The target is a nucleotidyl transferase AbiEii/AbiGii toxin family protein from Bacillota.

Target sequence: MKVQSIERTLADKIFAICDYYLQDNITRHSRHLYDIYKLLPLVPLDDTFKNLILEVRNIRATSPICPSANPNISISKLLRQIVEKQSYKTDYDTLTIGLLDEKIPYNTAITALLEIIKSNIFE

Starting minibinder sequence: SELNRVLSLIKKKAEKVISKGEAEKVVEGMAEAFKELGKPTNPEAVKKLSNKEIADLILQFRYLAEGKISLDHFEDLLYYYGII

The two are predicted to dock like this:
């Protein structure tokens, strides 16, 4: 069995937090926000990653639980909504923070989404 | 790792899928693997799956084995189908 690469894991988690947001299924999933924060510095946001995002989107489109894989949906728009509404904050502050070895606060972890939005890598 | 153990259990049950009846047994094996991990399971839900739903789960399992989807994603699929 093959293990997911860190690049694929990052792309997959970004789609996942959008899908949990779209499905109003936030509880116990804010750990992905922390994971995105830790993974982002390890992944170049370049054309290779952009091509991987297309592959990840195509694979996720075969699944019934991945509405954000729809090419008509803007990932950047969903990420902006997640940041503005603080959709993951309560779950993060009550569940996720207690699981972390390094206590990264929500306001720090969320900056990873702002960097992804600024990059336009998902557009 | 825990991911490798789950994948090995499912792969063992999937190795000889050559018919619809065998595909259903692979899906039942998926439920049993998660039961061994301490997840509640509903084996009756497997019997209610359509041929297409079973085929779709086998496709997603192959993606899981190839490292193209995460274990979390596959677990979410089993919840979606009511299997766990």

All structures and changes in binding described here are computed predictions, with no measurement to confirm them.

## Candidate 1

Problem: What happens when the binder swaps E to Q at position 66, in helix 4, and I to L at position 69, in the following loop?

Solution: Predicted binding is about the same, so the starting design remains the incumbent, the best so far. Position 66 grazes target K2 with or without its charge, and L69 still brushes target Q4 while losing a faint touch on I59. Such marginal contacts probably contribute little.

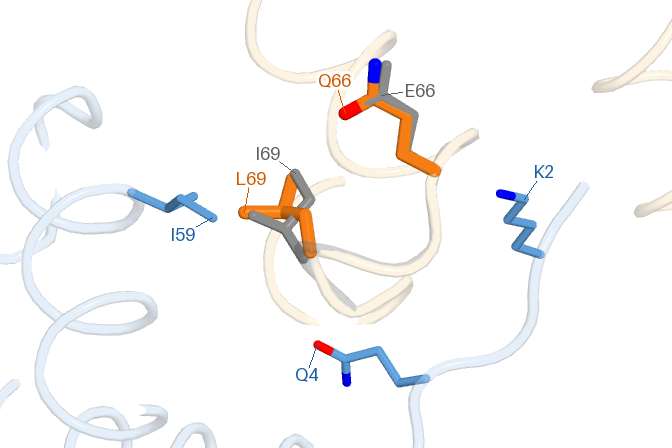
I to L at 69 and E to Q at 66 near target K2, Q4 and I59, with old side chains gray, new ones orange and target residues blue. Dashes in these pictures mark polar contacts in a single prediction; some don't hold up in repeat predictions, and the text doesn't count them.

## Candidate 2

Problem: How does the binder fare with L to R at position 7, Y to R at 63, D to G at 76 and Y to W at 81?

Solution: It underperforms badly in silico, with no reliable bound arrangement. In the incumbent, L7 rests on target M1, Y63 on I59, and D76 hydrogen-bonds to Y20, while Y81 only skims P64. Charging two hydrophobic contacts and deleting a polar one could each be costly.

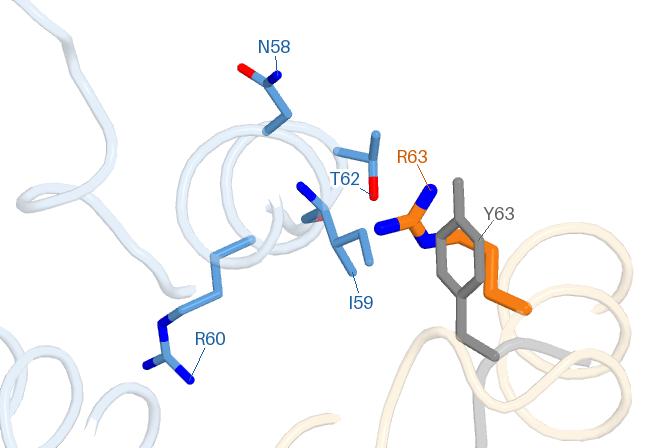
Y to R at 63, overlaid on the earlier pose, near target I59 and T62.

## Candidate 3

Problem: Within helix 4, what follows from L to H at position 59 and L to K at 64?

Solution: Predicted binding is stronger, and this becomes the incumbent. H59 grazes target T62 as leucine did. Position 64 moves from brushing target K2 to packing against M1, plausibly through lysine's long hydrocarbon stem, though neither swap is tested alone.

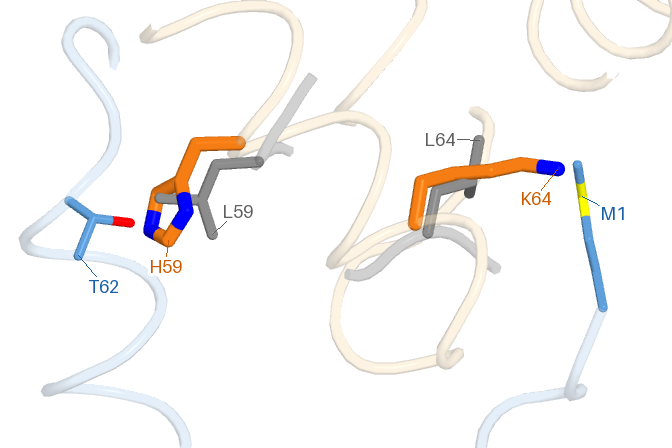
L to K at 64 and L to H at 59, with target M1 and T62.

## Candidate 4

Problem: What do A to K at position 65, in helix 4, and H to E at 73, in helix 5, do?

Solution: They are expected to reduce affinity sharply, and the complex cannot be modelled with confidence. The incumbent's A65 forms a backbone-to-backbone hydrogen bond with target K2, while H73 hydrogen-bonds to S63 and lies against I65. Glutamate may be a poor substitute for a ring that does both jobs.

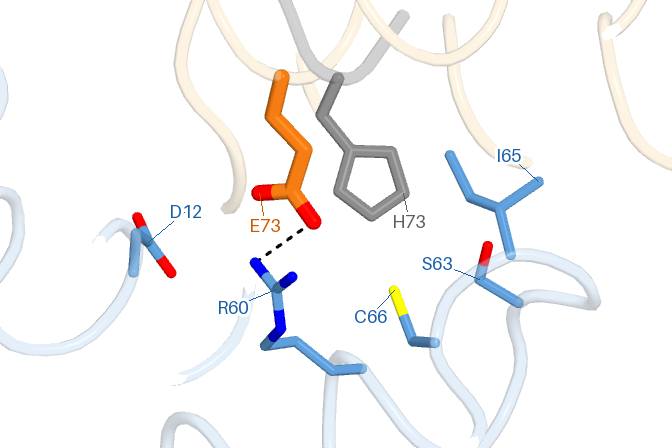
H to E at 73, near target D12, S63 and I65.

## Candidate 5

Problem: How does A to L at position 65 combine with S to P at loop position 70?

Solution: Predicted binding is far weaker. The binder shifts, losing the backbone bond to target K2 and the light touch of position 70 on Q4. Proline may distort the loop, or leucine may fit poorly.

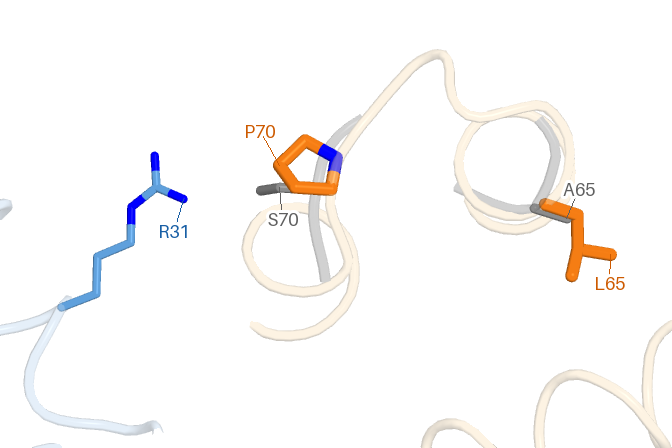
A to L at 65 and S to P at 70, with the old binder overlaid on the new pose, near target R31.

## Candidate 6

Problem: What comes of Y to W at position 63 and A to V at 65?

Solution: This candidate underperforms in silico. V65 keeps the backbone bond to target K2, but W63 packs only against I59, where tyrosine also reached T62. The larger ring may suit this surface less well, although valine could share the cost.

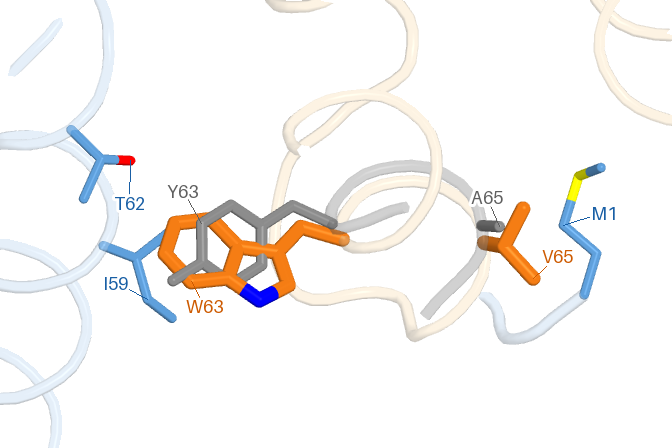
Y to W at 63 and A to V at 65, with target M1, I59 and T62.

## Candidate 7

Problem: Suppose A to L at position 65 comes with H to N at 73. What changes?

Solution: Predicted binding is much weaker, and no dependable pose emerges. Asparagine could hydrogen-bond to target S63 but offers I65 less surface than histidine. Leucine may also disturb the backbone pairing with target K2.

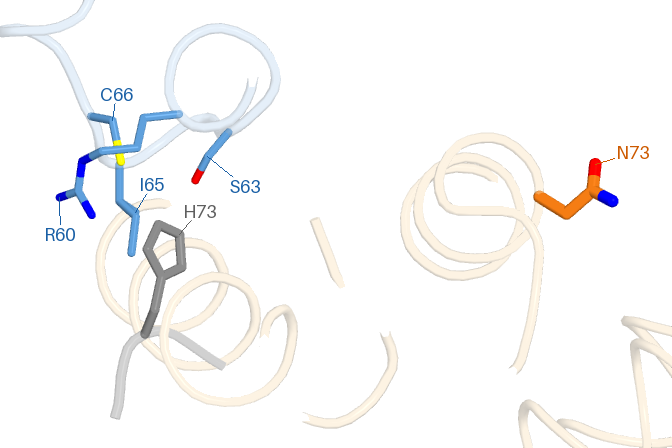
H to N at 73, overlaid on the earlier pose, near target S63 and I65.

## Candidate 8

Problem: What is the effect of G to S at position 29, in helix 2, and A to P at 65?

Solution: The pair is expected to reduce affinity greatly. The binder moves, and positions 29 and 65 lose touch with target M1 and K2, while K64 leaves M1 and K68 leaves I59. Binder Q60 trades its bond to the T62 backbone for one to I59, and D72 gains a salt bridge with target K13. Proline lacks an amide hydrogen and strains helices, which may explain the displacement.

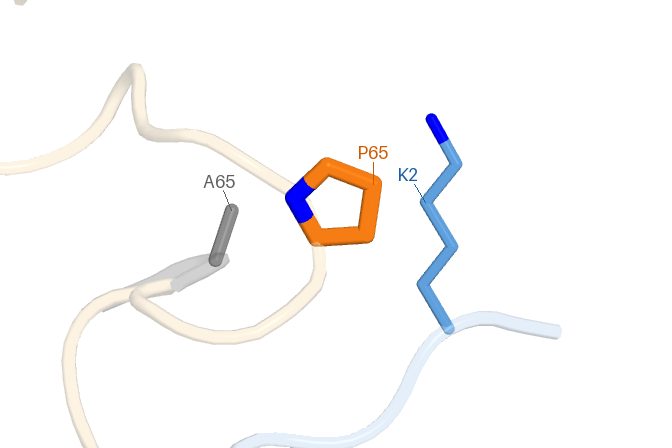
A to P at 65, with the old binder overlaid on the new pose, near target K2.

## Candidate 9

Problem: Where do Q to Y at position 60, K to F at 68, I to R at 69 and Y to Q at 81 leave the binder?

Solution: It underperforms by a wide margin in silico, and its placement is uncertain. The incumbent's Q60 hydrogen-bonds to target T62 and packs on S63, and K68 leans on I59. Rigid rings may not fit where these flexible chains lie. Positions 69 and 81 had only faint contacts.

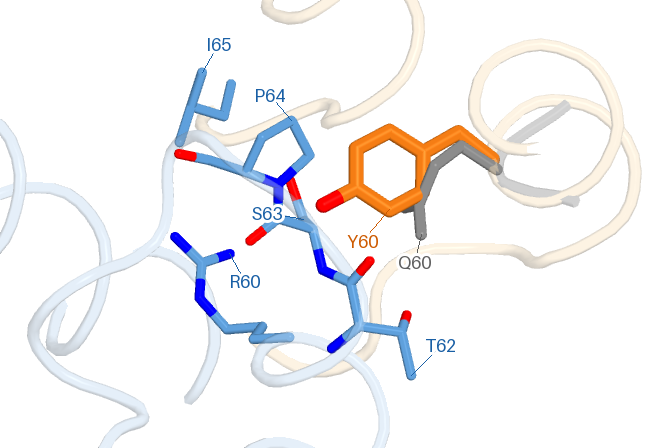
Q to Y at 60, overlaid on the earlier pose, near target T62 and S63.

## Candidate 10

Problem: What results from A to D at position 45, in helix 3, and L to I at 77, in helix 5?

Solution: Predicted binding is weaker. Position 45 makes no lasting target contact either way. L77 covers target P64 and I65, whereas isoleucine, branching closer to the backbone, reaches only I65, which may account for the decline.

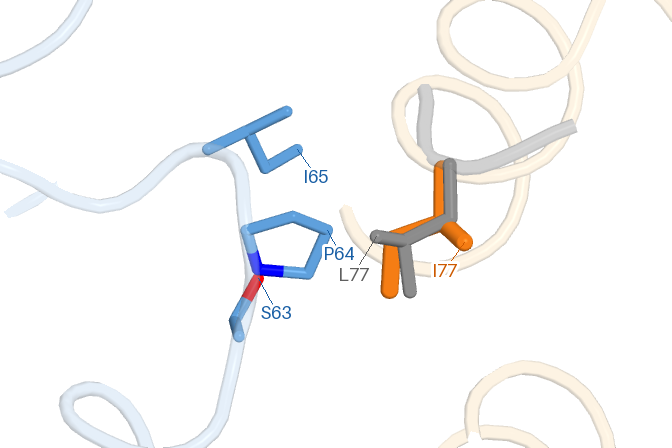
L to I at 77, with target P64 and I65.

## Candidate 11

Problem: How do S to D at position 70 and H to L at 73 play out?

Solution: A steep drop in affinity is expected, with no trustworthy model of the complex. Leucine cannot supply histidine's hydrogen bond to target S63, and aspartate adds charge where serine merely brushed Q4. Either could be responsible.

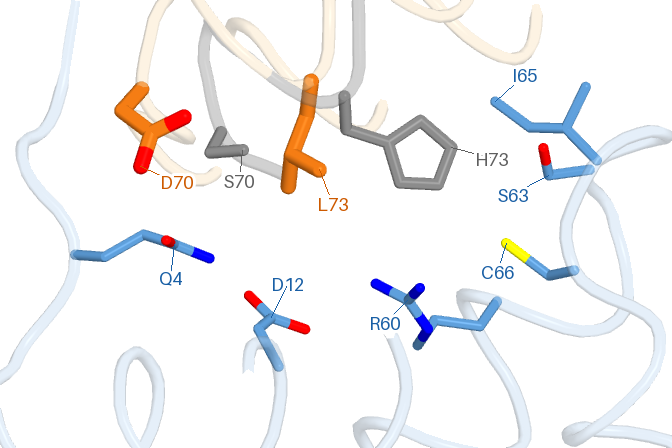
H to L at 73 and S to D at 70, overlaid on the earlier pose, near target Q4, S63 and I65.

## Candidate 12

Problem: What about Y to L at position 63, E to L at 66, K to I at 68 and S to A at 70?

Solution: Predicted binding is far weaker, and the binder finds no convincing pose. Y63 and K68 both lay against target I59, and shorter side chains may fail to reach it despite being hydrophobic. Positions 66 and 70 only skimmed target K2 and Q4.

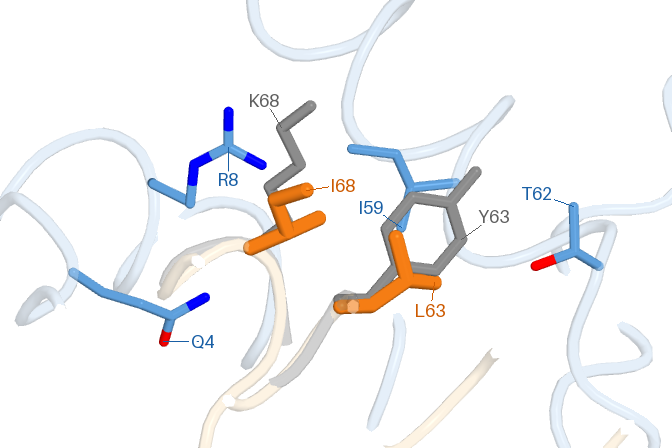
K to I at 68 and Y to L at 63, overlaid on the earlier pose, near target I59 and T62.

## Candidate 13

Problem: What follows from G to D at loop position 38 and K to L at 64?

Solution: This candidate outperforms the incumbent in silico and replaces it. The restored leucine packs against target M1 as lysine did, so that contact needs no charge, and binder E32 now joins it. D38 has no persistent target contact. Fuller coverage of M1 may help, but the swaps' shares are unknown.

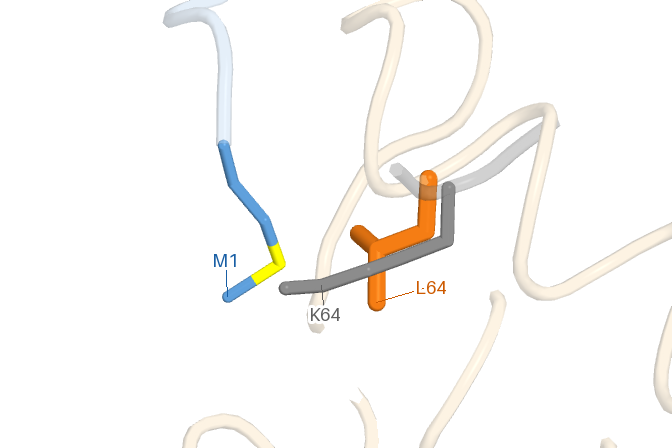
K to L at 64, with target M1.

## Candidate 14

Problem: In helix 5, what do H to T at position 73 and L to W at 77 bring?

Solution: They are expected to reduce affinity markedly. T73 gives up target S63 and I65 and, like binder S70, now hydrogen-bonds to D12. W77 adds S63 to its packing on P64 and I65, but binder Q60 loses hold of T62 and S63. The new contacts apparently cannot replace the old arrangement.

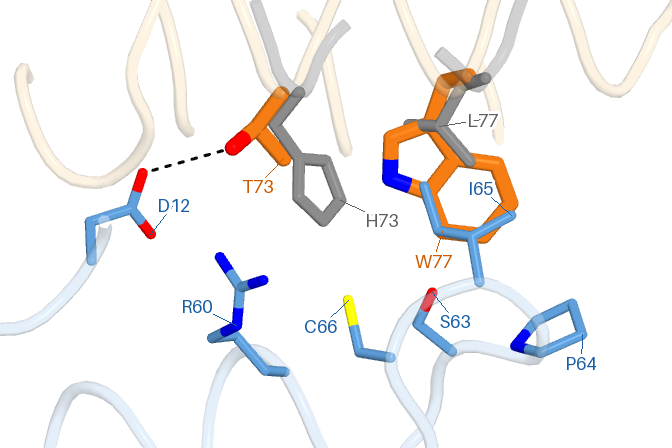
H to T at 73 and L to W at 77, with target D12, S63, P64 and I65.

## Candidate 15

Problem: How does the binder respond to F to M at position 61, in helix 4, and H to Y at 73?

Solution: It underperforms heavily in silico. Position 61 grazes target M1 either way. Y73 keeps histidine's contacts with target S63 and I65 and adds R60, yet binder Q60 again loses T62 and S63. The longer side chain may prevent neighboring residues from seating properly.

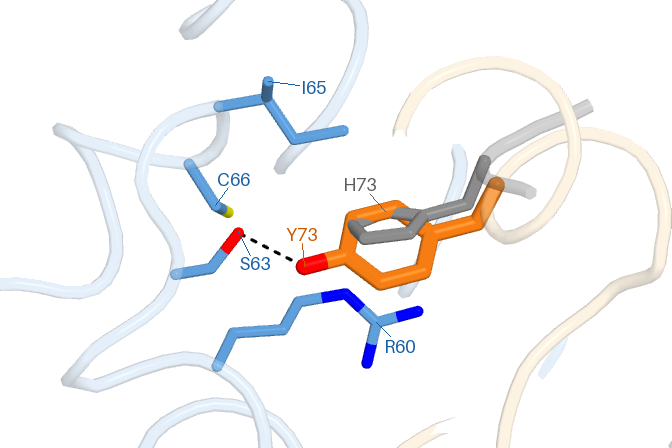
H to Y at 73, with target R60, S63 and I65.

## Candidate 16

Problem: What is the outcome of K to R at position 68 and Y to F at 80, in helix 5?

Solution: Predicted binding is weaker. R68 stays on target I59 and exchanges packing on R8 for a salt bridge with E55. F80 still covers target P64 and I65, while binder E32 slips off M1. These mixed changes do not clearly explain the result.

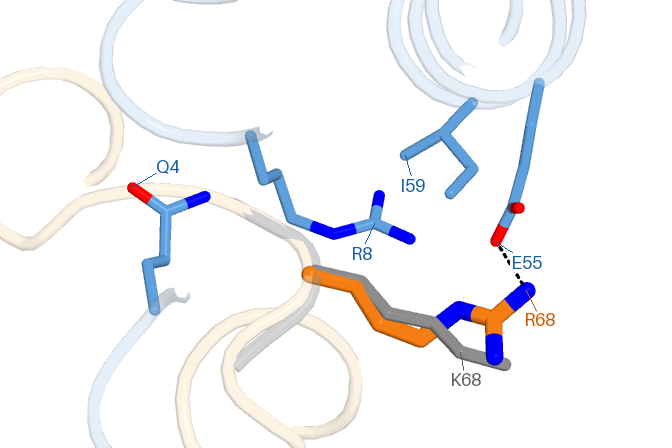
K to R at 68, with target R8, E55 and I59.

## Candidate 17

Problem: What happens with Q to L at position 60 and A to I at 65?

Solution: Expected affinity is essentially unchanged, and the incumbent stays. L60 retains packing on target S63 without the hydrogen bonds to T62, binder I65 keeps the backbone bond to K2, and E32 leaves M1. Glutamine's bonds thus seem dispensable in this pairing, and size alone cannot explain the earlier losses involving position 65.

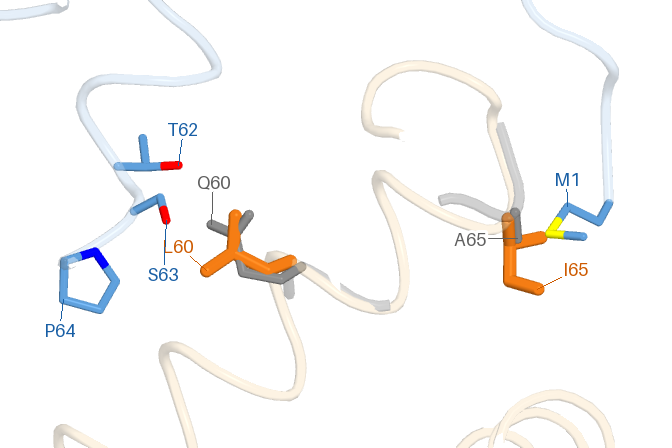
Q to L at 60 and A to I at 65, with target M1, T62 and S63.

## Candidate 18

Problem: Along helix 4, what comes of N to D at position 51, D to N at 56, H to L at 59 and E to N at 66?

Solution: The swaps are expected to enhance affinity and are carried forward. N56 gains a hydrogen bond to the target T62 backbone, plausibly because its amide can donate where aspartate cannot, and L59 packs against T62. D51 stays clear of the target, and N66 still grazes K2. Binder K68 gains a salt bridge with E55, though close to the like-charged R8, and L77 loses I65. The firmer hold on T62 may drive the gain, but no swap is isolated.

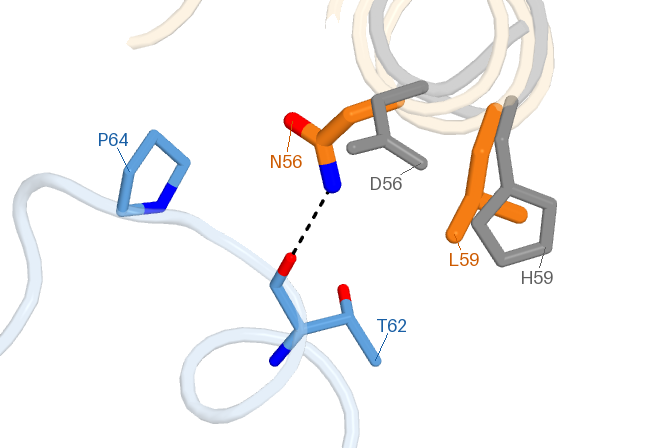
D to N at 56 and H to L at 59, with target T62 and P64.

## What the predictions favor

Candidate 18 is the best design overall, with a confidently modelled interface and far stronger predicted binding than the start. Positions 59 and 64 have returned to leucine, leaving net changes at 38, 51, 56 and 66.

Final sequence: SELNRVLSLIKKKAEKVISKGEAEKVVEGMAEAFKELDKPTNPEAVKKLSDKEIANLILQFRYLANGKISLDHFEDLLYYYGII

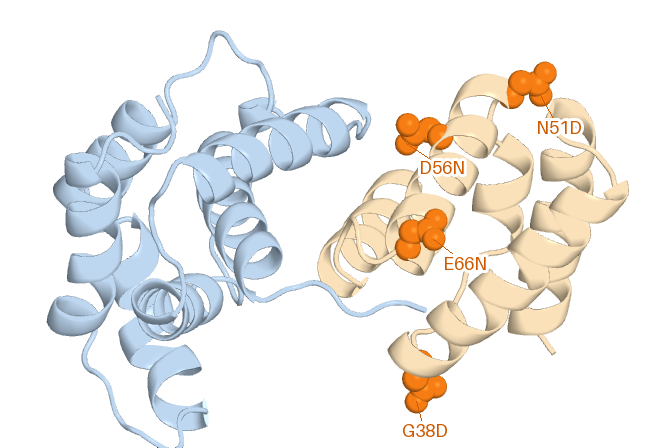
The final complex, with the target pale blue, the binder pale orange and side chains that differ from the start as orange spheres.

The predictions favor a binder that grips the target from I59 to I65. Around target T62, that means a hydrogen-bond donor such as N56, hydrophobic packing from L59, and glutamine or possibly leucine at 60. Target I59 is served by Y63 and the long stem of K68, which also reaches E55. In helix 5, H73 both bonds to target S63 and covers I65, L77 and Y80 supply hydrophobic surface for P64, and D76 bonds to Y20.

At the target's N-terminus, the models favor a hydrocarbon chain at binder position 64 against M1 and an intact backbone bond from 65 to K2, which alanine, valine and isoleucine all preserve.

They argue against replacing H73, introducing leucine, lysine or proline at 65, exchanging Y63, K68 or L77, and stacking several swaps at established contacts. Because every candidate combines swaps, these cautions are inferred from patterns, and the most consistent is at position 73.